Substitutions in an antibody Fv modelled against a Streptomyces DUF1508 protein

The target is a DUF1508 domain-containing protein from Streptomyces, possibly a single domain of it: MTVTKDVDGADGGERPDTSGARCRIDVDADGAYSWRVVAQNGRVVAVSARPYGEYGHCRSAFETLCRDHAELAGAVQHTAGGNGWMWLLRDAAGGVVAVSARPYERHSTCRAAWQRFRALLTDMVEVTGSCP

The starting Fv, with its heavy chain (HC) and light chain (LC) each numbered sequentially: VH: QVQLQESGPGLVKPSETLSLTCTVSGGFNSRDYRSWVRQPPGKGLEWIGYIDDGRSTYYNPSLKSRLTISVDMSKSQFSLTLSSATAADTAVYYCARSTPSLPPGTIDYWGQGTLVTVSS VL: DIVMTQSPLSLPVTPGEPASISCRSSQSGSYGDRPQFLAWYLQKPGQSPQLLIYLMLLRASGVPDRFSGSGSGTDFTLKISRVEAEDVGVYYCMQIRYKSSTFGQGTRLEIK

Co-folded model of the target and the binder:
């Protein structure tokens, strides 16, 4: 059982109503926290690659991602079925930090989705408390 | 060329403690998770538990009351103890790792396995 | 506790034919419409298990492209597009969670 908890609510929190993307932090039945980025249209575009034992650790991890994403390596990778693509984001030590929430049919579309995700992270850095 | 090698007694008497050590050679990465998995003869895999990169331990609920996993960084080893052994604990025991290059908890390398028999 | 149920438990296959193995979780371990932390393993006779698929969808390094994974919700599938003799063994799904992980009971694939 997974329990979803909005960190900021729909329109009254740390991110102005003019923002397109939001970070949500979810907790699962084991009490493990994970972040996800939800685009303006409500679709999940990215998820944390690892769970966190505490809400604050998960939030801090996402905030660090927003500040440091330019130093992280993105890779576009085939799904095992051979007809899909996912992007993965790695830290300097090679550890997976984030993954695309879904596969894309074309490499070019997946690469564009990764580029858009980085743009979203940049915007979220400029909003104080981007994932409160 | 990282290798994992299980070691410990192959025969354990009922009610005694089952103890195993996994020796890591070829590099001890502080970010790896250290896992144990077992397989009773002729049966499937059973996840035992792991110790994470911060030394927190997480155990299969069915074994938790008898189980300890620990790490000795100075010896590049991690260990399993399972107290009050019964015949149901007879299994091949694997030590394993999860590298950060995959999502945590994904086991990407397994030791060779060692059979432990619990018998009078 | 999560229970992972595999079907079938025994799967005889003619070489060159496709194979499909199902795995069902008693609970969702994920976040809606995104990849699950689910892995598939193959244990060949006399060997330790080896990783085939991770994140439900991604093939591990060195794994032939005839292996693929899919799924949604609590239902997951491993497919082999054309079974070869070297594919004989027991296949396990594994749902990976922060505080506990669970293997399925295994599917024995055999050449008939």

All structures and binding effects described here are computed, not measured.

Step 1. LC Phe37 to Gln and LC Tyr54 to Ala, placed in the starting baseline, are predicted to shift binding unfavorably. In CDR-L1, LC Phe37 rests on the target's Ala49, while LC Tyr54, in the framework, hydrogen-bonds to the target's Gln77. (Residues without a chain prefix are the target's throughout.) Neither replacement holds a contact. The pose also moves, taking LC Leu57 off Pro103 and LC Leu58 off Thr79 and Met86, so the cost probably extends beyond the two lost rings. The baseline is unchanged.

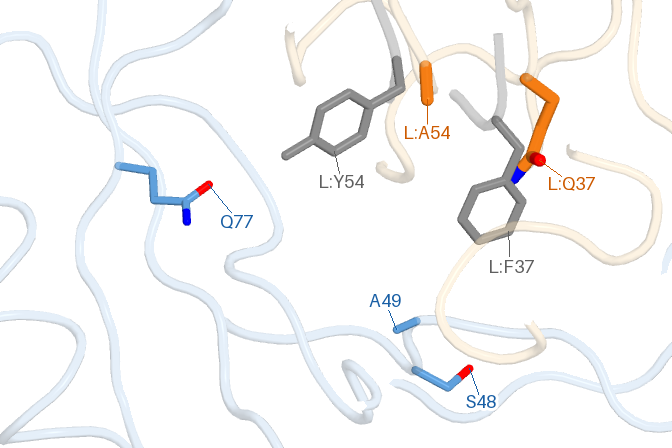
LC Phe37 to Gln and LC Tyr54 to Ala near Ala49 and Gln77, with old side chains gray, new ones orange and target residues blue. The close-ups each come from a single predicted structure, whose polar contacts are dashed; the discussion ignores those that don't recur across predictions.

Step 2. After HC Pro100 to Ala, HC Ser101 to Asn and LC Ser30 to Pro, the binder is expected to bind more loosely. In CDR-H3, HC Pro100 makes a main-chain hydrogen bond with Val96, whereas alanine only grazes that loop. Proline's ring restricts the backbone and may hold it ready to pair. HC Asn101 keeps serine's backbone bond to Arg90, and LC Pro30 gains packing on Asp28, but LC Tyr54 loses its bond to Gln77. The substitutions are dropped.

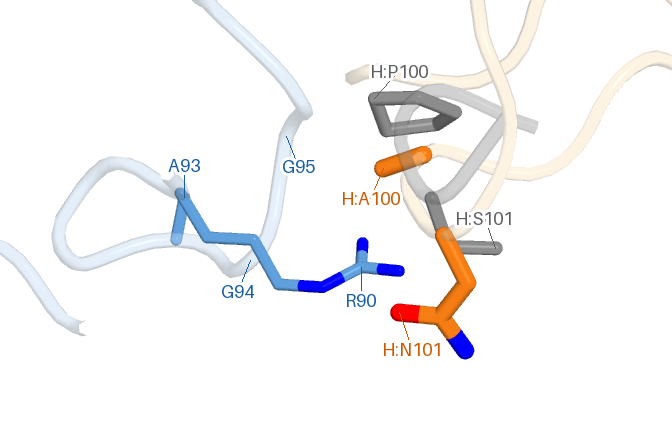
HC Pro100 to Ala and HC Ser101 to Asn beside Arg90, Ala93, Gly94 and Gly95.

Step 3. With LC Arg34 to Lys and LC Phe37 to Leu, predicted affinity stays about level. LC Arg34 lies against Val47 but close to the like charge of Arg36. Lysine only brushes the surface, and leucine loses the Ala49 contact. Either these CDR-L1 contacts are worth little, or relief of repulsion offsets their loss. The baseline stands.

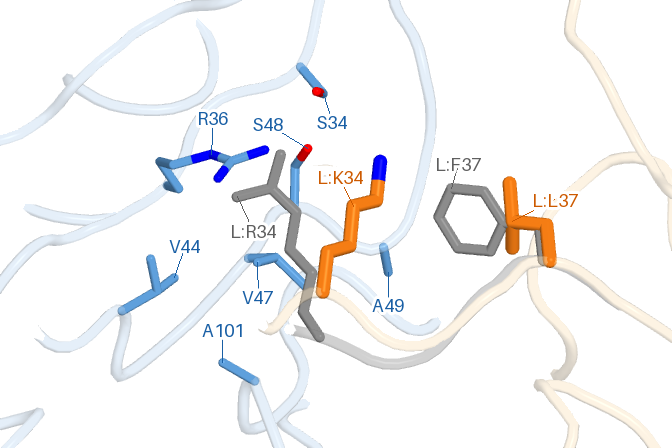
LC Arg34 to Lys and LC Phe37 to Leu, with Ser34, Arg36, Val47 and Ala49.

Step 4. Introducing LC Ser30 to Gly, LC Tyr31 to Glu and LC Phe37 to Arg shifts predicted binding favorably. LC Arg37 packs on Pro51 instead of Ala49, and nearby LC Pro35 gains a nonpolar contact with Val99. Glycine gives up only a glancing touch on Thr2. LC Glu31, however, trades tyrosine's packing on Asp26 and Ser34 for a like charge near Asp26. The loop may sit better overall, but the contacts do not clearly explain the gain. All three substitutions enter the baseline.

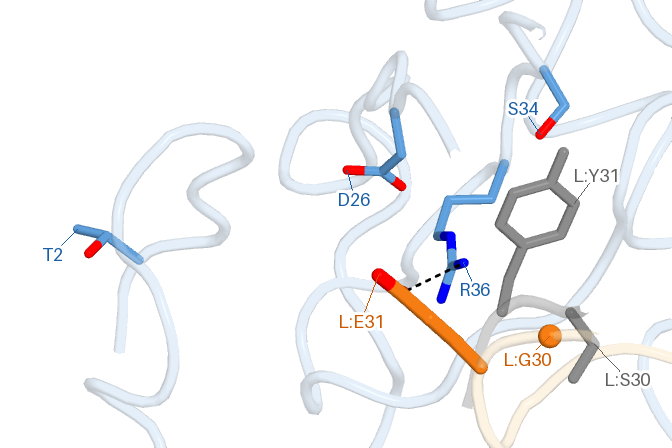
LC Tyr31 to Glu and LC Ser30 to Gly, with Thr2, Asp26, Ser34 and Arg36.

Step 5. After HC Ser56 to Arg and HC Pro100 to Tyr, the model expects tighter binding. HC position 56, in CDR-H2, has no lasting contact in either form. HC Tyr100 gives up the main-chain bond to Val96, but spreads over Arg50, Asp91 and Ala93 through Gly95, and hydrogen-bonds to Asp91. Glycines leave their backbone exposed, which suits a flat ring. HC Pro104 also reaches Pro51, and LC Tyr98 gains a backbone bond to Asp30. These gains apparently outweigh two lost salt bridges, HC Arg31 with Asp91 and HC Asp53 with Arg50. Both substitutions are carried forward.

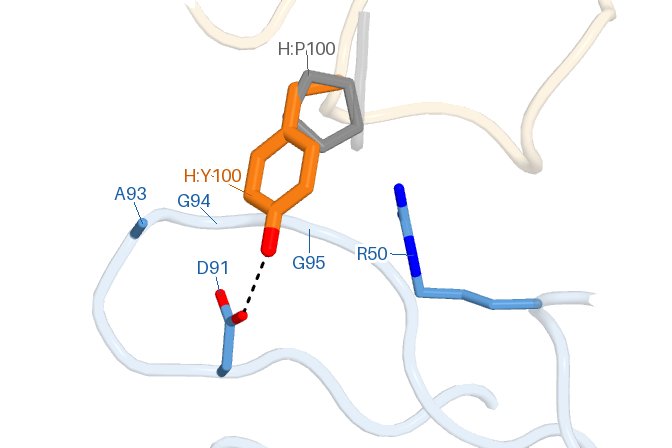
HC Pro100 to Tyr, with Arg50, Asp91, Ala93, Gly94 and Gly95.

Step 6. With HC Arg31 to Ser, LC Glu31 to Gln and LC Tyr98 to Gln, predicted affinity falls sharply. The short serine cannot keep arginine's contact with Ala93. LC Glu31 forms a salt bridge with Arg36 in this baseline, which neutral glutamine cannot replace. In CDR-L3, LC Gln98 still lies on Ala32 and Pro51 but loses Gly53 and the backbone bond to Asp30, and LC Lys99 loses its own bond to Asp30. With three loops affected, the cost cannot be assigned to one. The baseline is retained.

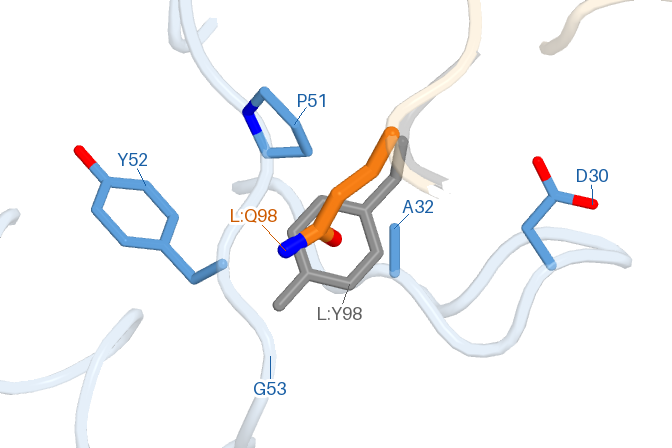
LC Tyr98 to Gln, with Asp30, Ala32, Pro51 and Gly53.

Step 7. HC Tyr100 to Ile, LC Arg34 to Tyr and LC Leu58 to Gly together shift predicted binding strongly for the worse. Isoleucine regains the Val96 backbone bond, and the HC Arg31 salt bridge returns, but the side chain covers only Ala93 and Gly95. LC Tyr34 leaves Ser34 and Val47 for Ala101 through Pro103, and the LC Glu31 salt bridge breaks. In CDR-L2, LC Leu58 covers Thr79, Met86 and Leu88, a largely hydrophobic patch that glycine cannot fill. Uncovering it plausibly contributes to the loss. None is kept.

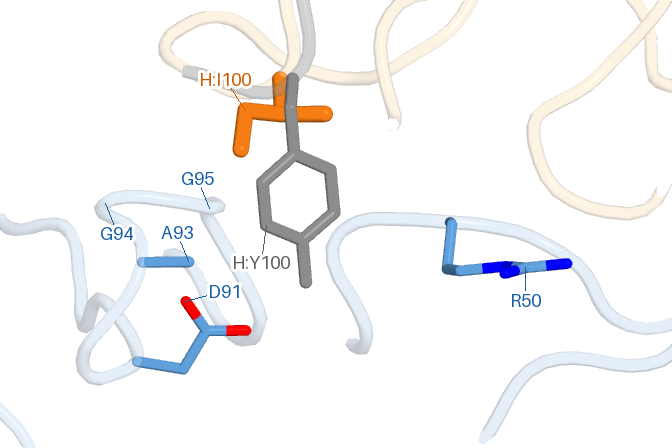
HC Tyr100 to Ile, with Arg50, Asp91, Ala93 and Gly95.

Step 8. After HC Tyr100 to Pro, HC Ser101 to Asp and LC Glu31 to Tyr, the binder is predicted to bind far more loosely. Proline restores the Val96 bond and the HC Arg31 salt bridge returns, but the tyrosine's broad packing disappears and HC Pro104 leaves Pro51. HC Asp101 keeps the backbone bond to Arg90 without forming a salt bridge, so its charge may go uncompensated. LC Tyr31 packs on Asp26 but forfeits the pairing with Arg36. The baseline does not change.

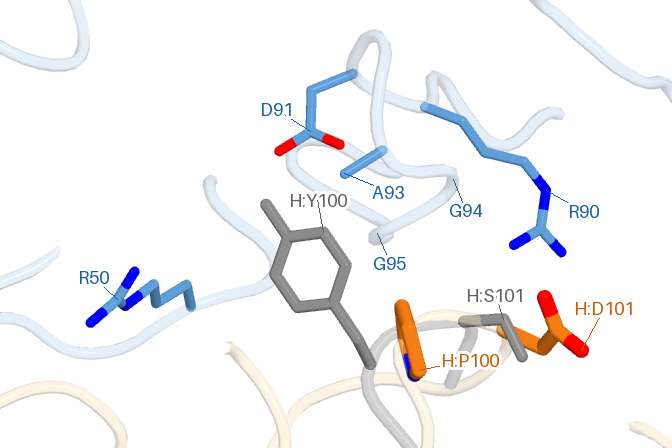
HC Tyr100 to Pro and HC Ser101 to Asp, with Arg50, Arg90, Asp91 and Gly95.

Step 9. With LC Arg59 to Phe and LC Ser100 to Thr, computed affinity goes down. Phenylalanine adds Thr79 to arginine's contact with Ala80, which LC Ile53 now touches too, while threonine, like serine, only skims Asp30. Elsewhere, LC Ser68 leaves Ala80, LC Pro35 leaves Met86, and the LC Glu31 salt bridge is lost. The added local packing seems to unsettle the rest of the light chain's fit. Both substitutions are discarded.

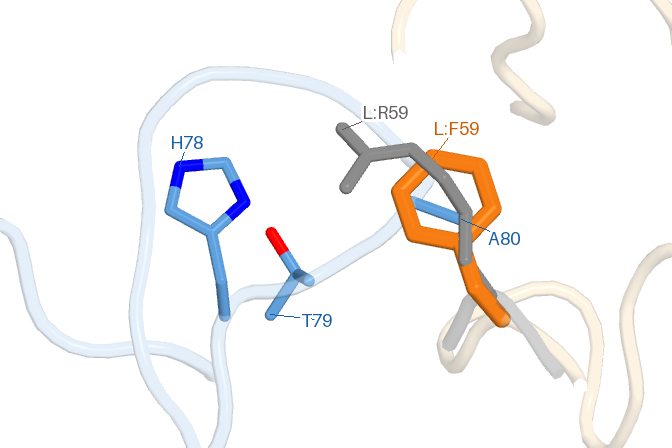
LC Arg59 to Phe beside His78, Thr79 and Ala80.

Step 10. HC Tyr100 to Pro and HC Gly105 to Phe, placed in the baseline, are predicted to shift binding favorably. Proline trades the tyrosine's contacts for the Val96 bond and packing on Gly95. Where glycine made no contact, HC Phe105 lies on Arg50, a suitable partner because an aromatic face can attract a guanidinium group. HC Pro103 settles on Ala49 and Val96 and the HC Arg31 salt bridge returns, although HC Pro104 loosens and the LC Glu31 salt bridge is lost. The contrast with step 8 suggests that the value of this proline depends on the accompanying substitutions. The pair enters the baseline.

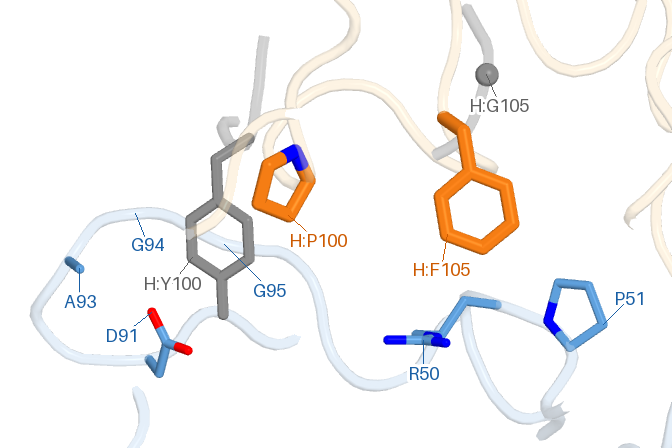
HC Tyr100 to Pro and HC Gly105 to Phe, with Arg50, Pro51, Asp91 and Gly95.

Step 11. After HC Pro103 to Met, HC Pro104 to Arg and HC Phe105 to Tyr, much weaker binding is expected. Methionine keeps Ala49 and Val96 and adds Val99. However, HC Arg104 brings a positive charge close to Arg50, as HC Arg56 now does too. HC Tyr105 sits on Pro51 instead of Arg50, and LC Arg37 loses both Pro51 and a hydrogen bond to Ser34. Repulsion is a likely cause, and removing two prolines may also slacken CDR-H3. The baseline stands.

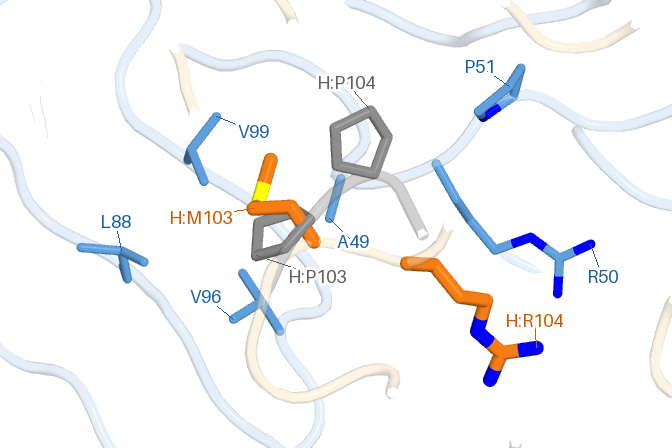
HC Pro103 to Met and HC Pro104 to Arg, with Ala49, Arg50, Val96 and Val99.

Step 12. With HC Phe105 to Leu and LC Asp33 to Gly, predicted affinity drops. Leucine fails to hold Arg50, and although HC Pro104 moves onto Ala49 and Arg50, HC Pro103 loses its packing. In CDR-L1, glycine removes aspartate's salt bridge with Arg102 and its packing on Val44. LC Arg37 loses its bond to Ser34, and a new salt bridge between LC Arg34 and Asp26 apparently does not compensate. Neither substitution is kept.

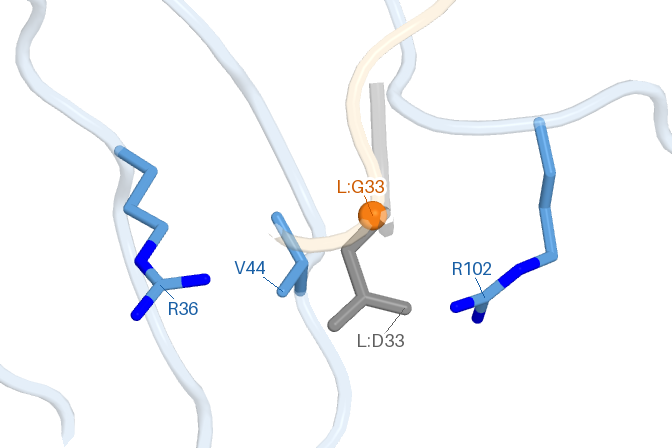
LC Asp33 to Gly, with Arg36, Val44 and Arg102.

Step 13. HC Ser101 to Ile and LC Arg37 to Tyr leave predicted binding about where it was. The bond to Arg90 survives with isoleucine, as it did with asparagine and aspartate, consistent with its use of the backbone. LC Tyr37 gives up the Ser34 hydrogen bond but keeps Pro51 and adds Arg50, on which HC Pro104 also packs. The exchange appears even, and the baseline is retained.

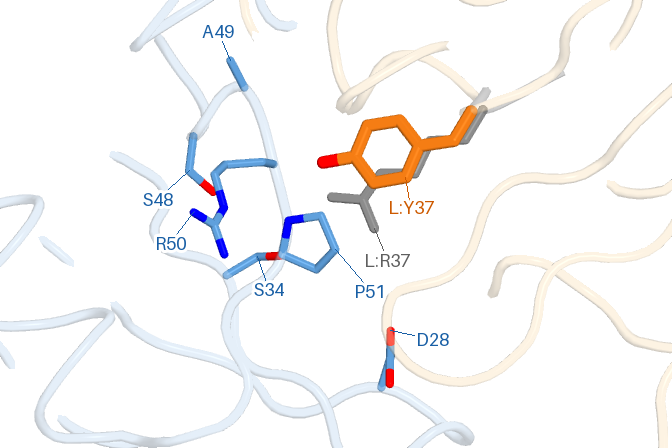
LC Arg37 to Tyr, with Ser34, Arg50 and Pro51.

Step 14. After HC Phe105 to Gln and LC Arg37 to Ser, the binder is predicted to bind more loosely. Glutamine makes only marginal contact with Arg50, serine reaches neither Ser34 nor Pro51, and LC Pro35 slips off Val99. Losing both large side chains probably leaves the Arg50 and Pro51 loop poorly covered. The substitutions are dropped.

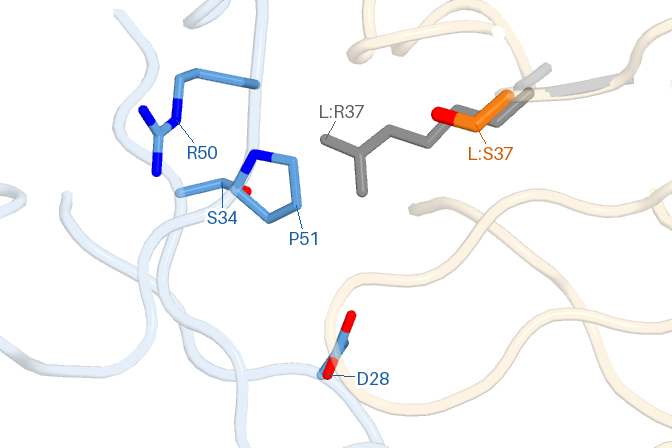
LC Arg37 to Ser, with Ser34, Arg50 and Pro51.

The best design is therefore that of step 10, with a confidently modelled interface and predicted binding far better than at the start. It carries HC Ser56 to Arg, HC Gly105 to Phe, LC Ser30 to Gly, LC Tyr31 to Glu and LC Phe37 to Arg, with HC Pro100 restored: VH: QVQLQESGPGLVKPSETLSLTCTVSGGFNSRDYRSWVRQPPGKGLEWIGYIDDGRRTYYNPSLKSRLTISVDMSKSQFSLTLSSATAADTAVYYCARSTPSLPPFTIDYWGQGTLVTVSS VL: DIVMTQSPLSLPVTPGEPASISCRSSQSGGEGDRPQRLAWYLQKPGQSPQLLIYLMLLRASGVPDRFSGSGSGTDFTLKISRVEAEDVGVYYCMQIRYKSSTFGQGTRLEIK

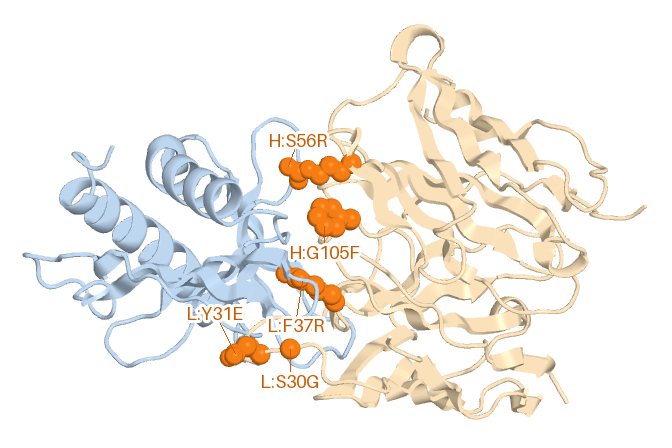
The whole final complex, with the target pale blue, the binder pale orange and side chains that differ from the start as orange spheres.

Because substitutions were tested in groups, the preferences of this target are inferences. The predictions favor an aromatic ring on Arg50, from HC Phe105 or, in an earlier baseline, HC Tyr100, with HC Tyr33 hydrogen-bonding to the same residue. They favor a proline-rich CDR-H3 whose backbone pairs with Val96 and Arg90 and whose HC Pro103 rests on Ala49 and Val96. Around Pro51 they favor large side chains: arginine or tyrosine at LC position 37, and tyrosine at LC position 98.

The favored design also sets nonpolar LC Pro35, Leu57 and Leu58 over the region of Thr79, Met86 and Val99, with LC Tyr54 bonded to Gln77 and LC Arg59 to the backbone of Ala80. Opposite charges pair HC Arg31 with Asp91 and LC Asp33 with Arg102. The predictions argue against crowding Arg50 with positive charge, cutting contacting side chains down to glycine, alanine or serine, and adding local packing at the expense of contacts elsewhere.